The starting design was a nanobody of 123 residues, modelled with all three of its CDR loops against a heme oxygenase from Actinomycetes. All structures and binding outcomes described here were computed predictions, not measurements.

Target sequence: MTFSATLRTETMDDHQVANGAEFVRVLFDQRLSLAGFAALVAQHYFIYRVLEEATDAMADDPVAGPFASPELRRLPALEQDLAHLYGPEWASIIEPGPATVAYTERLREVAFTWPGGFVAHHYTRYLGDISGGQAVGAVTERQHGIVDHAGTRFYVFDRIPDRKAFKARYHELLNTSPWDEAERERIIEESRIAYRHNAAVFTDLERHLPQYLVAS

Starting design: EVQLVESGGGVVQPGGSLRLSCAASGFLIEVFPMYWYRQAAGIERELIAAINPSGGTTYVDSVKGRFTISRDNSENTMYLQMNSLRAEDTGLYYCARPKSVGTFDPDQSLLIWGQGTLVTVSS

Residues are numbered sequentially along each chain, not by an antibody scheme. In the binder's CDR1, L28 lay against target H84 and L85, while E30, V31 and F32 together covered target L34, Y86 and I93. In CDR2, P53 and S54 met target A35 and Q211, respectively. CDR3 reached target Y86, I93 and Q211 through S100, V101 and F104. Each substitution was made in the best binder so far, called the template, and judged against it.

The first design changed G to I at position 102 in CDR3, where glycine had no steady contact with the target. I'd call this a loser for predicted binding. The complex could no longer be modelled with confidence, perhaps because the loop needed glycine's flexibility or small size.

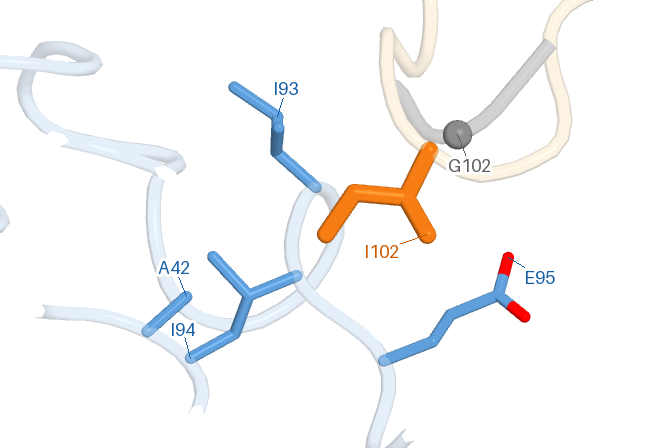
G to I at position 102, with the old residue in gray, the new side chain in orange and target A42, I93, I94 and E95 in blue. Dashes in these pictures mark polar contacts in a single prediction; the text follows the consensus of the predictions, so the two can differ.

The next changed F to D at position 104 in CDR3, whose ring rested on target Q211. Against the template, predicted binding was about equivalent, and F104 was retained. Aspartate made no steady contact, and the backbone hydrogen bond between binder V101 and target I93 disappeared. The ring apparently contributed little in this pose.

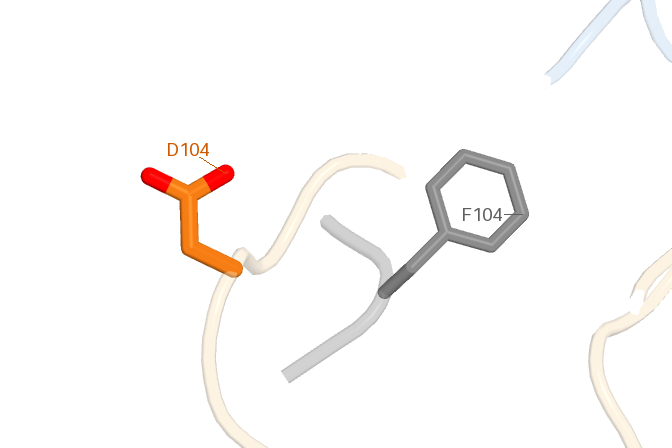
F to D at position 104, with the old binder laid onto the new pose and no target residue close enough to draw.

S to F at position 100 enlarged a CDR3 residue that touched target I93. Predicted affinity stayed roughly flat, so serine remained. Phenylalanine touched the same residue, and its extra nonpolar surface seemed to bring no net benefit.

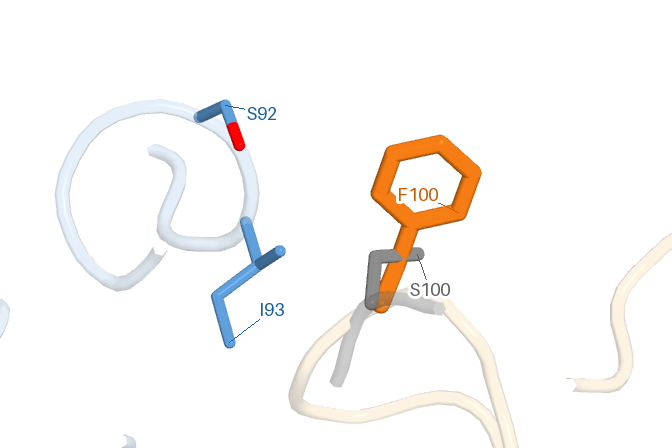
S to F at position 100, beside target S92 and I93.

K to D at position 99 reversed the charge of a CDR3 residue that only grazed target I93. I'd count this as a loss for predicted binding. No reliable pose emerged. So faint a contact does not explain the result, although lysine may have helped to shape the loop.

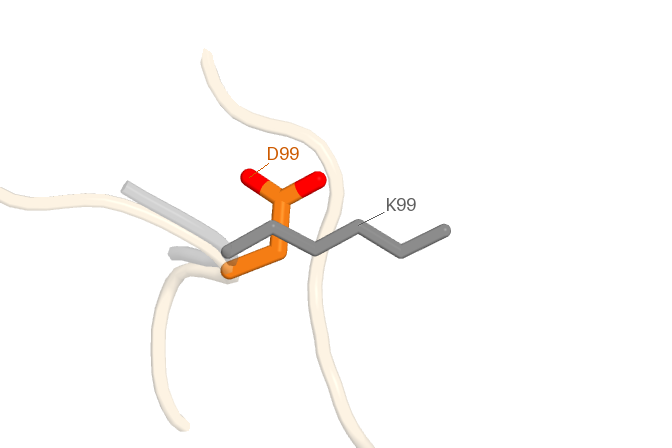
K to D at position 99, with no target residue near enough to draw.

F to Y at position 32 added a hydroxyl to the CDR1 ring lying against target Y86 and I93. Compared with the template, predicted binding was far weaker. The binder's placement became uncertain, plausibly because this nonpolar patch offered neither room nor a hydrogen-bond partner for the hydroxyl.

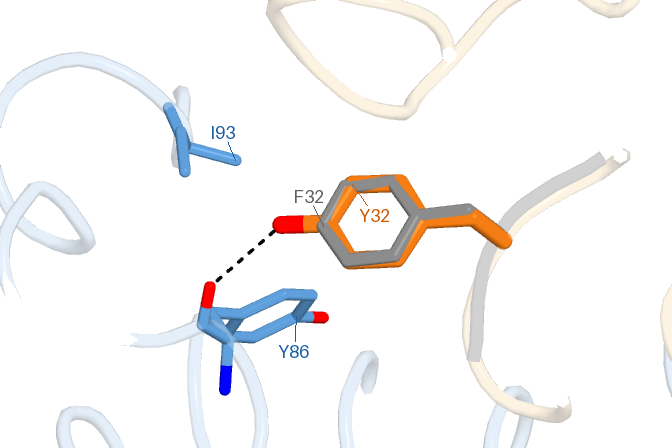
F to Y at position 32, with target Y86 and I93.

In CDR2, P to S at position 53 replaced the residue resting on target A35. Predicted affinity went down, and the model gave no dependable pose. Proline offers a compact nonpolar ring and restrains the backbone, and either property may have been missed.

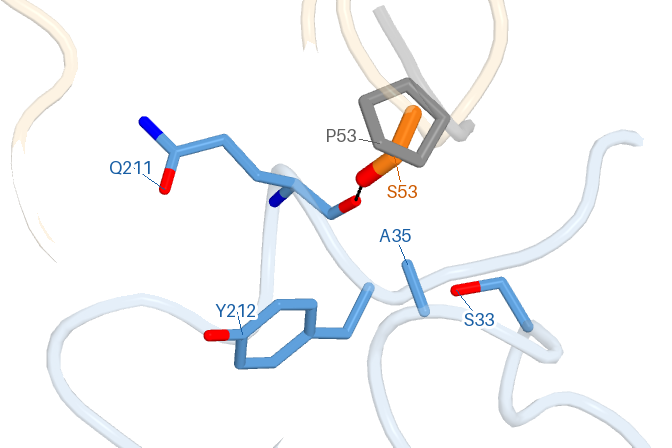
P to S at position 53, with target S33, A35, Q211 and Y212.

V to A at position 101 shortened a CDR3 residue that touched target Y86 and I93 and shared a backbone hydrogen bond with the latter. I'd call this a winner for predicted binding, and it became the template. Alanine kept all these interactions, although binder S100 lost contact with target I93. A smaller side chain probably fitted more easily where the two backbones met.

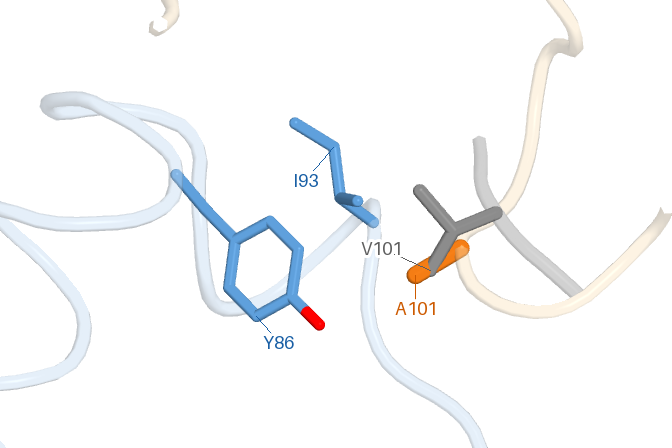
V to A at position 101, beside target Y86 and I93.

L to T at position 28 altered the CDR1 residue lying against target H84 and L85. Relative to the new template, predicted binding was far weaker, and no trustworthy pose was found. Threonine is shorter, more polar and branched nearer the backbone, so it may have been unable to cover the same surface.

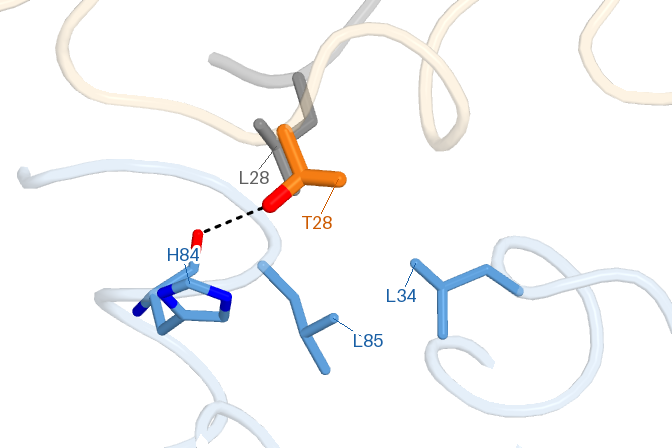
L to T at position 28, with target L34, H84 and L85.

F to L at position 32 removed the aromatic ring that contacted target Y86 and I93. Predicted affinity rose sharply, and the substitution was carried forward. Leucine only brushed target I93, but the surrounding interface shifted. Binder L28 left target L85, and binder E30 and V31 left target L34. Meanwhile, target E89 gained hydrogen bonds with the backbones of binder E1 and G26, as well as contact with binder V2. Taken with the tyrosine result, this suggested that less bulk at position 32 let the binder settle into a more favorable position.

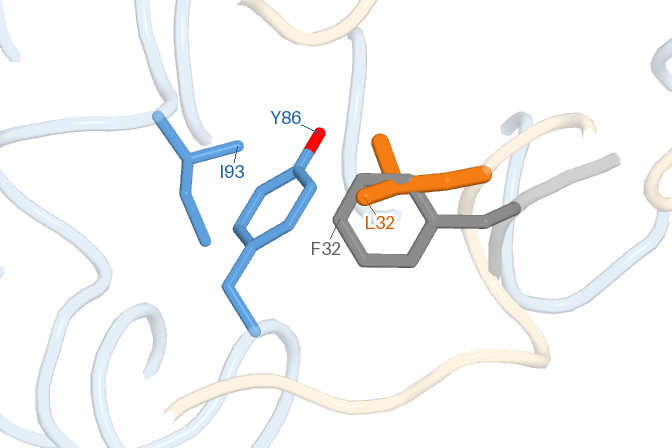
F to L at position 32, with target Y86 and I93.

S to I at position 54 changed a CDR2 residue whose backbone was hydrogen-bonded to that of target Q211. I'd rate this a loser for predicted binding. Isoleucine reached target Y212 and L213, but the hydrogen bond was lost, as was the packing of binder A101 against target I93. Its branched side chain may have pushed the backbones apart.

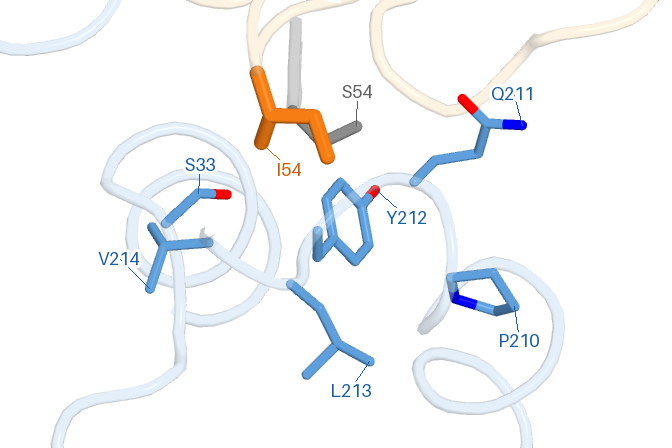
S to I at position 54, with target S33, P210, Q211, Y212, L213 and V214.

A to L at position 101 enlarged the residue that sat against target Y86 and I93 and bonded to the I93 backbone. Set against the template, predicted binding was far weaker, and the binder could not be placed reliably. Alanine had now outranked both valine and leucine, which pointed to a tight limit on space.

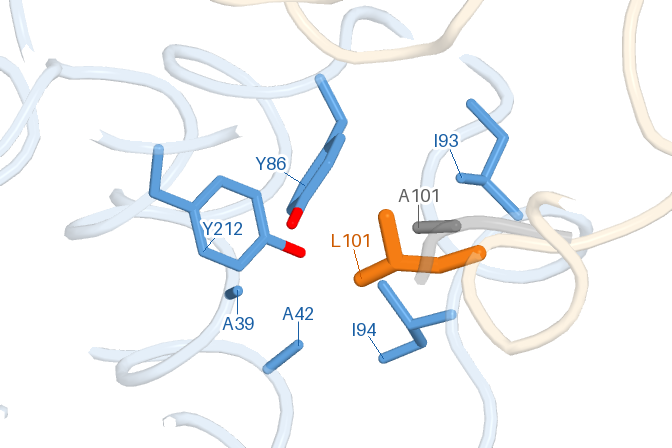
A to L at position 101, with target A39, A42, Y86, I93, I94 and Y212.

F to M at position 27 exchanged a CDR1 ring touching target I93 for a flexible chain. Predicted affinity fell. Methionine only skimmed target Y86 and I93, although binder L32 now made firmer contact with target I93. The rigid ring probably filled this space or supported CDR1 better.

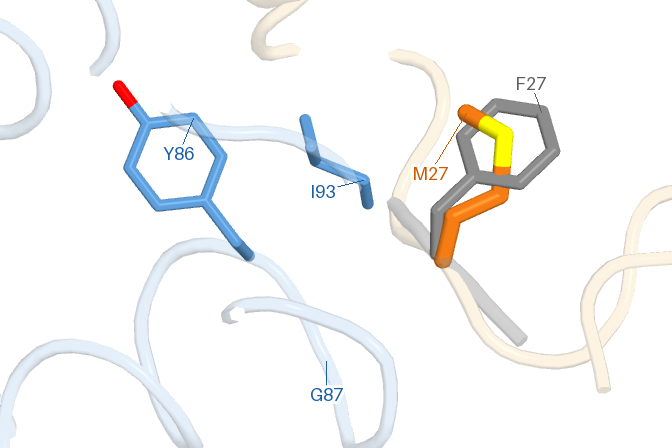
F to M at position 27, with target Y86, G87 and I93.

F to Y at position 104 modified a ring that, in this template, lay against target H208, Q211 and Y212. I'd call this a heavy loss for predicted binding. Tyrosine kept the first two contacts but lost target Y212. Accommodating the hydroxyl may have displaced the ring from its aromatic neighbor.

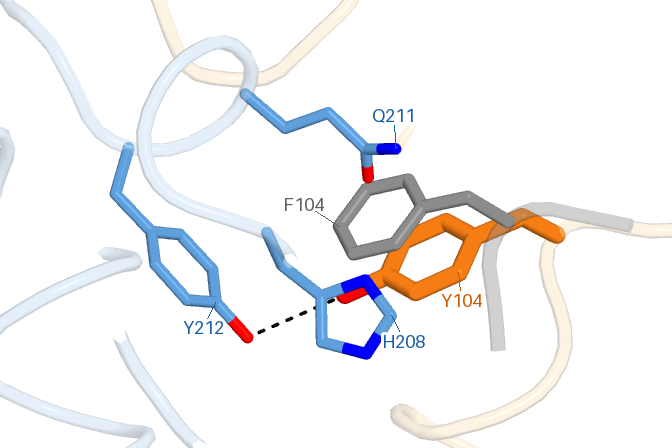
F to Y at position 104, with target H208, Q211 and Y212.

F to H at position 104 put a smaller, polar ring in place of the one contacting target H208, Q211 and Y212. Versus the template, predicted binding was far weaker. Histidine touched and hydrogen-bonded to target H208 and Q211, and binder S100 gained a hydrogen bond to target E95. However, the contact with target Y212 vanished, along with the packing of binder A101 against target I93 and a hydrogen bond from the binder's G102 backbone to target H208. New polar bonds apparently could not replace phenylalanine's fit. Aspartate had been tolerated here, but in an earlier pose where the ring touched only target Q211.

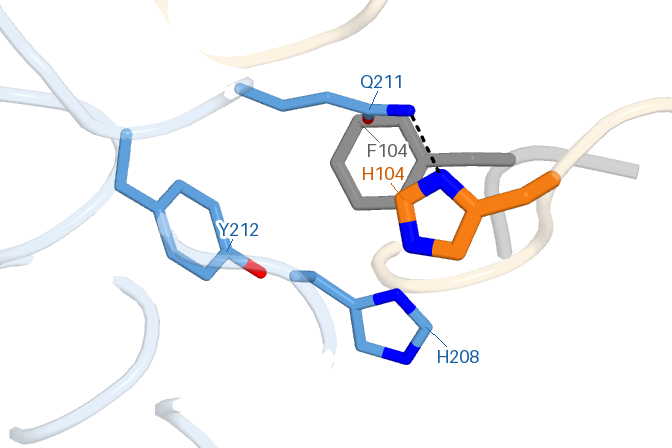
F to H at position 104, with target H208, Q211 and Y212.

S to K at position 100 lengthened a residue that by now rested against target E95. Predicted affinity went up, and this design became the template. Lysine kept that contact and added a hydrogen bond to the backbone of target S92, while binder F27 lost its packing against target I93. Its reach and its positive charge near a glutamate probably helped.

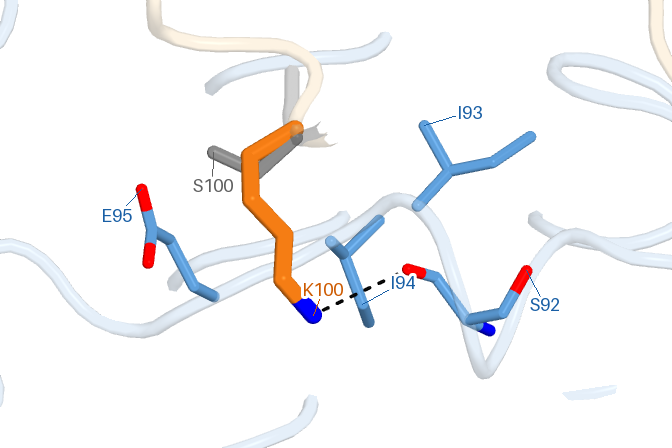
S to K at position 100, with target S92, I93, I94 and E95.

L to F at position 32 restored the original ring where leucine made only light contact with target I93. I'd judge this a loser for predicted binding, and leucine stayed. The earlier CDR1 contacts with target L34 and L85 returned, while those of binder E1, V2 and G26 with target E89 disappeared. This reversal supported the inference that position 32 selected between two ways of sitting on the target.

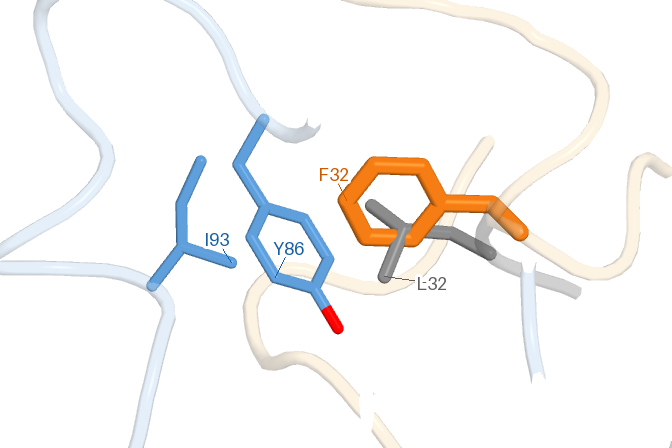
L to F at position 32, with target Y86 and I93.

S to G at position 54 removed the side chain from the residue bonded to the backbone of target Q211. Against the template, predicted binding was about equivalent, so serine was kept. Glycine preserved that hydrogen bond and added another to the backbone of target A215. Together with the isoleucine result, this suggested that backbone access mattered more than the serine hydroxyl.

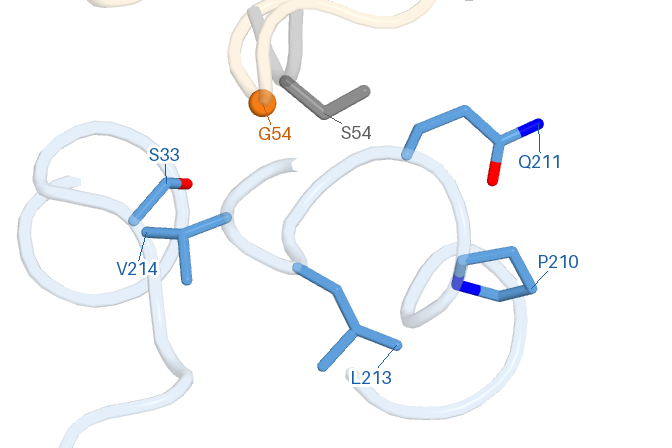
S to G at position 54, with target S33, P210, Q211, L213 and V214.

The best design overall carried F to L at position 32, S to K at position 100 and V to A at position 101. Its interface was modelled with confidence, and its predicted binding was far better than that of the starting design.

Final design: EVQLVESGGGVVQPGGSLRLSCAASGFLIEVLPMYWYRQAAGIERELIAAINPSGGTTYVDSVKGRFTISRDNSENTMYLQMNSLRAEDTGLYYCARPKKAGTFDPDQSLLIWGQGTLVTVSS

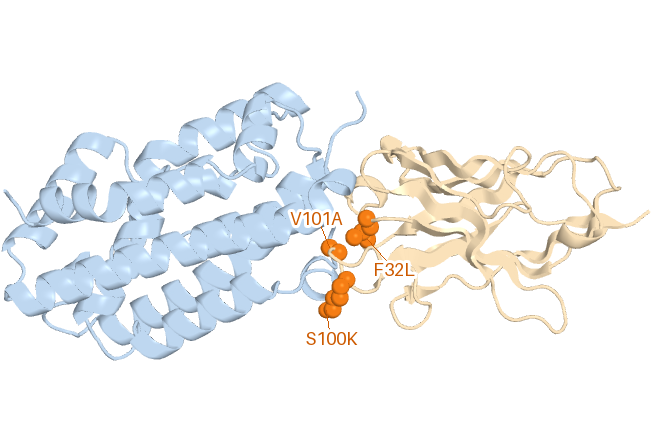
The final complex, with the target in pale blue, the binder in pale orange and the side chains that differ from the start as orange spheres.

The predictions favored a binder that brought its backbone close to this target. In the final design, binder G26, L28, S54 and A101 formed backbone-to-backbone hydrogen bonds with target E89, Y86, Q211 and I93, respectively, and the binder's N terminus also engaged target E89. The side chains that suited this approach were alanine at position 101, leucine rather than an aromatic ring at 32, serine or glycine at 54, and glycine at 102.

Around these bonds, the predictions favored nonpolar contacts: binder L28 and V31 against target Y86, binder P53 against target A35, and binder F104 against target H208, Q211 and Y212. They also preferred lysine at position 100, within reach of target S92 and E95, and the retention of binder F27 and K99. They disfavored bulky replacements at binder positions 54, 101 and 102, short polar residues at 28 and 53, aspartate at 99, and polar rings at 32 and 104. Extra hydrogen bonds brought no predicted benefit when they came at the cost of the close fit around position 104.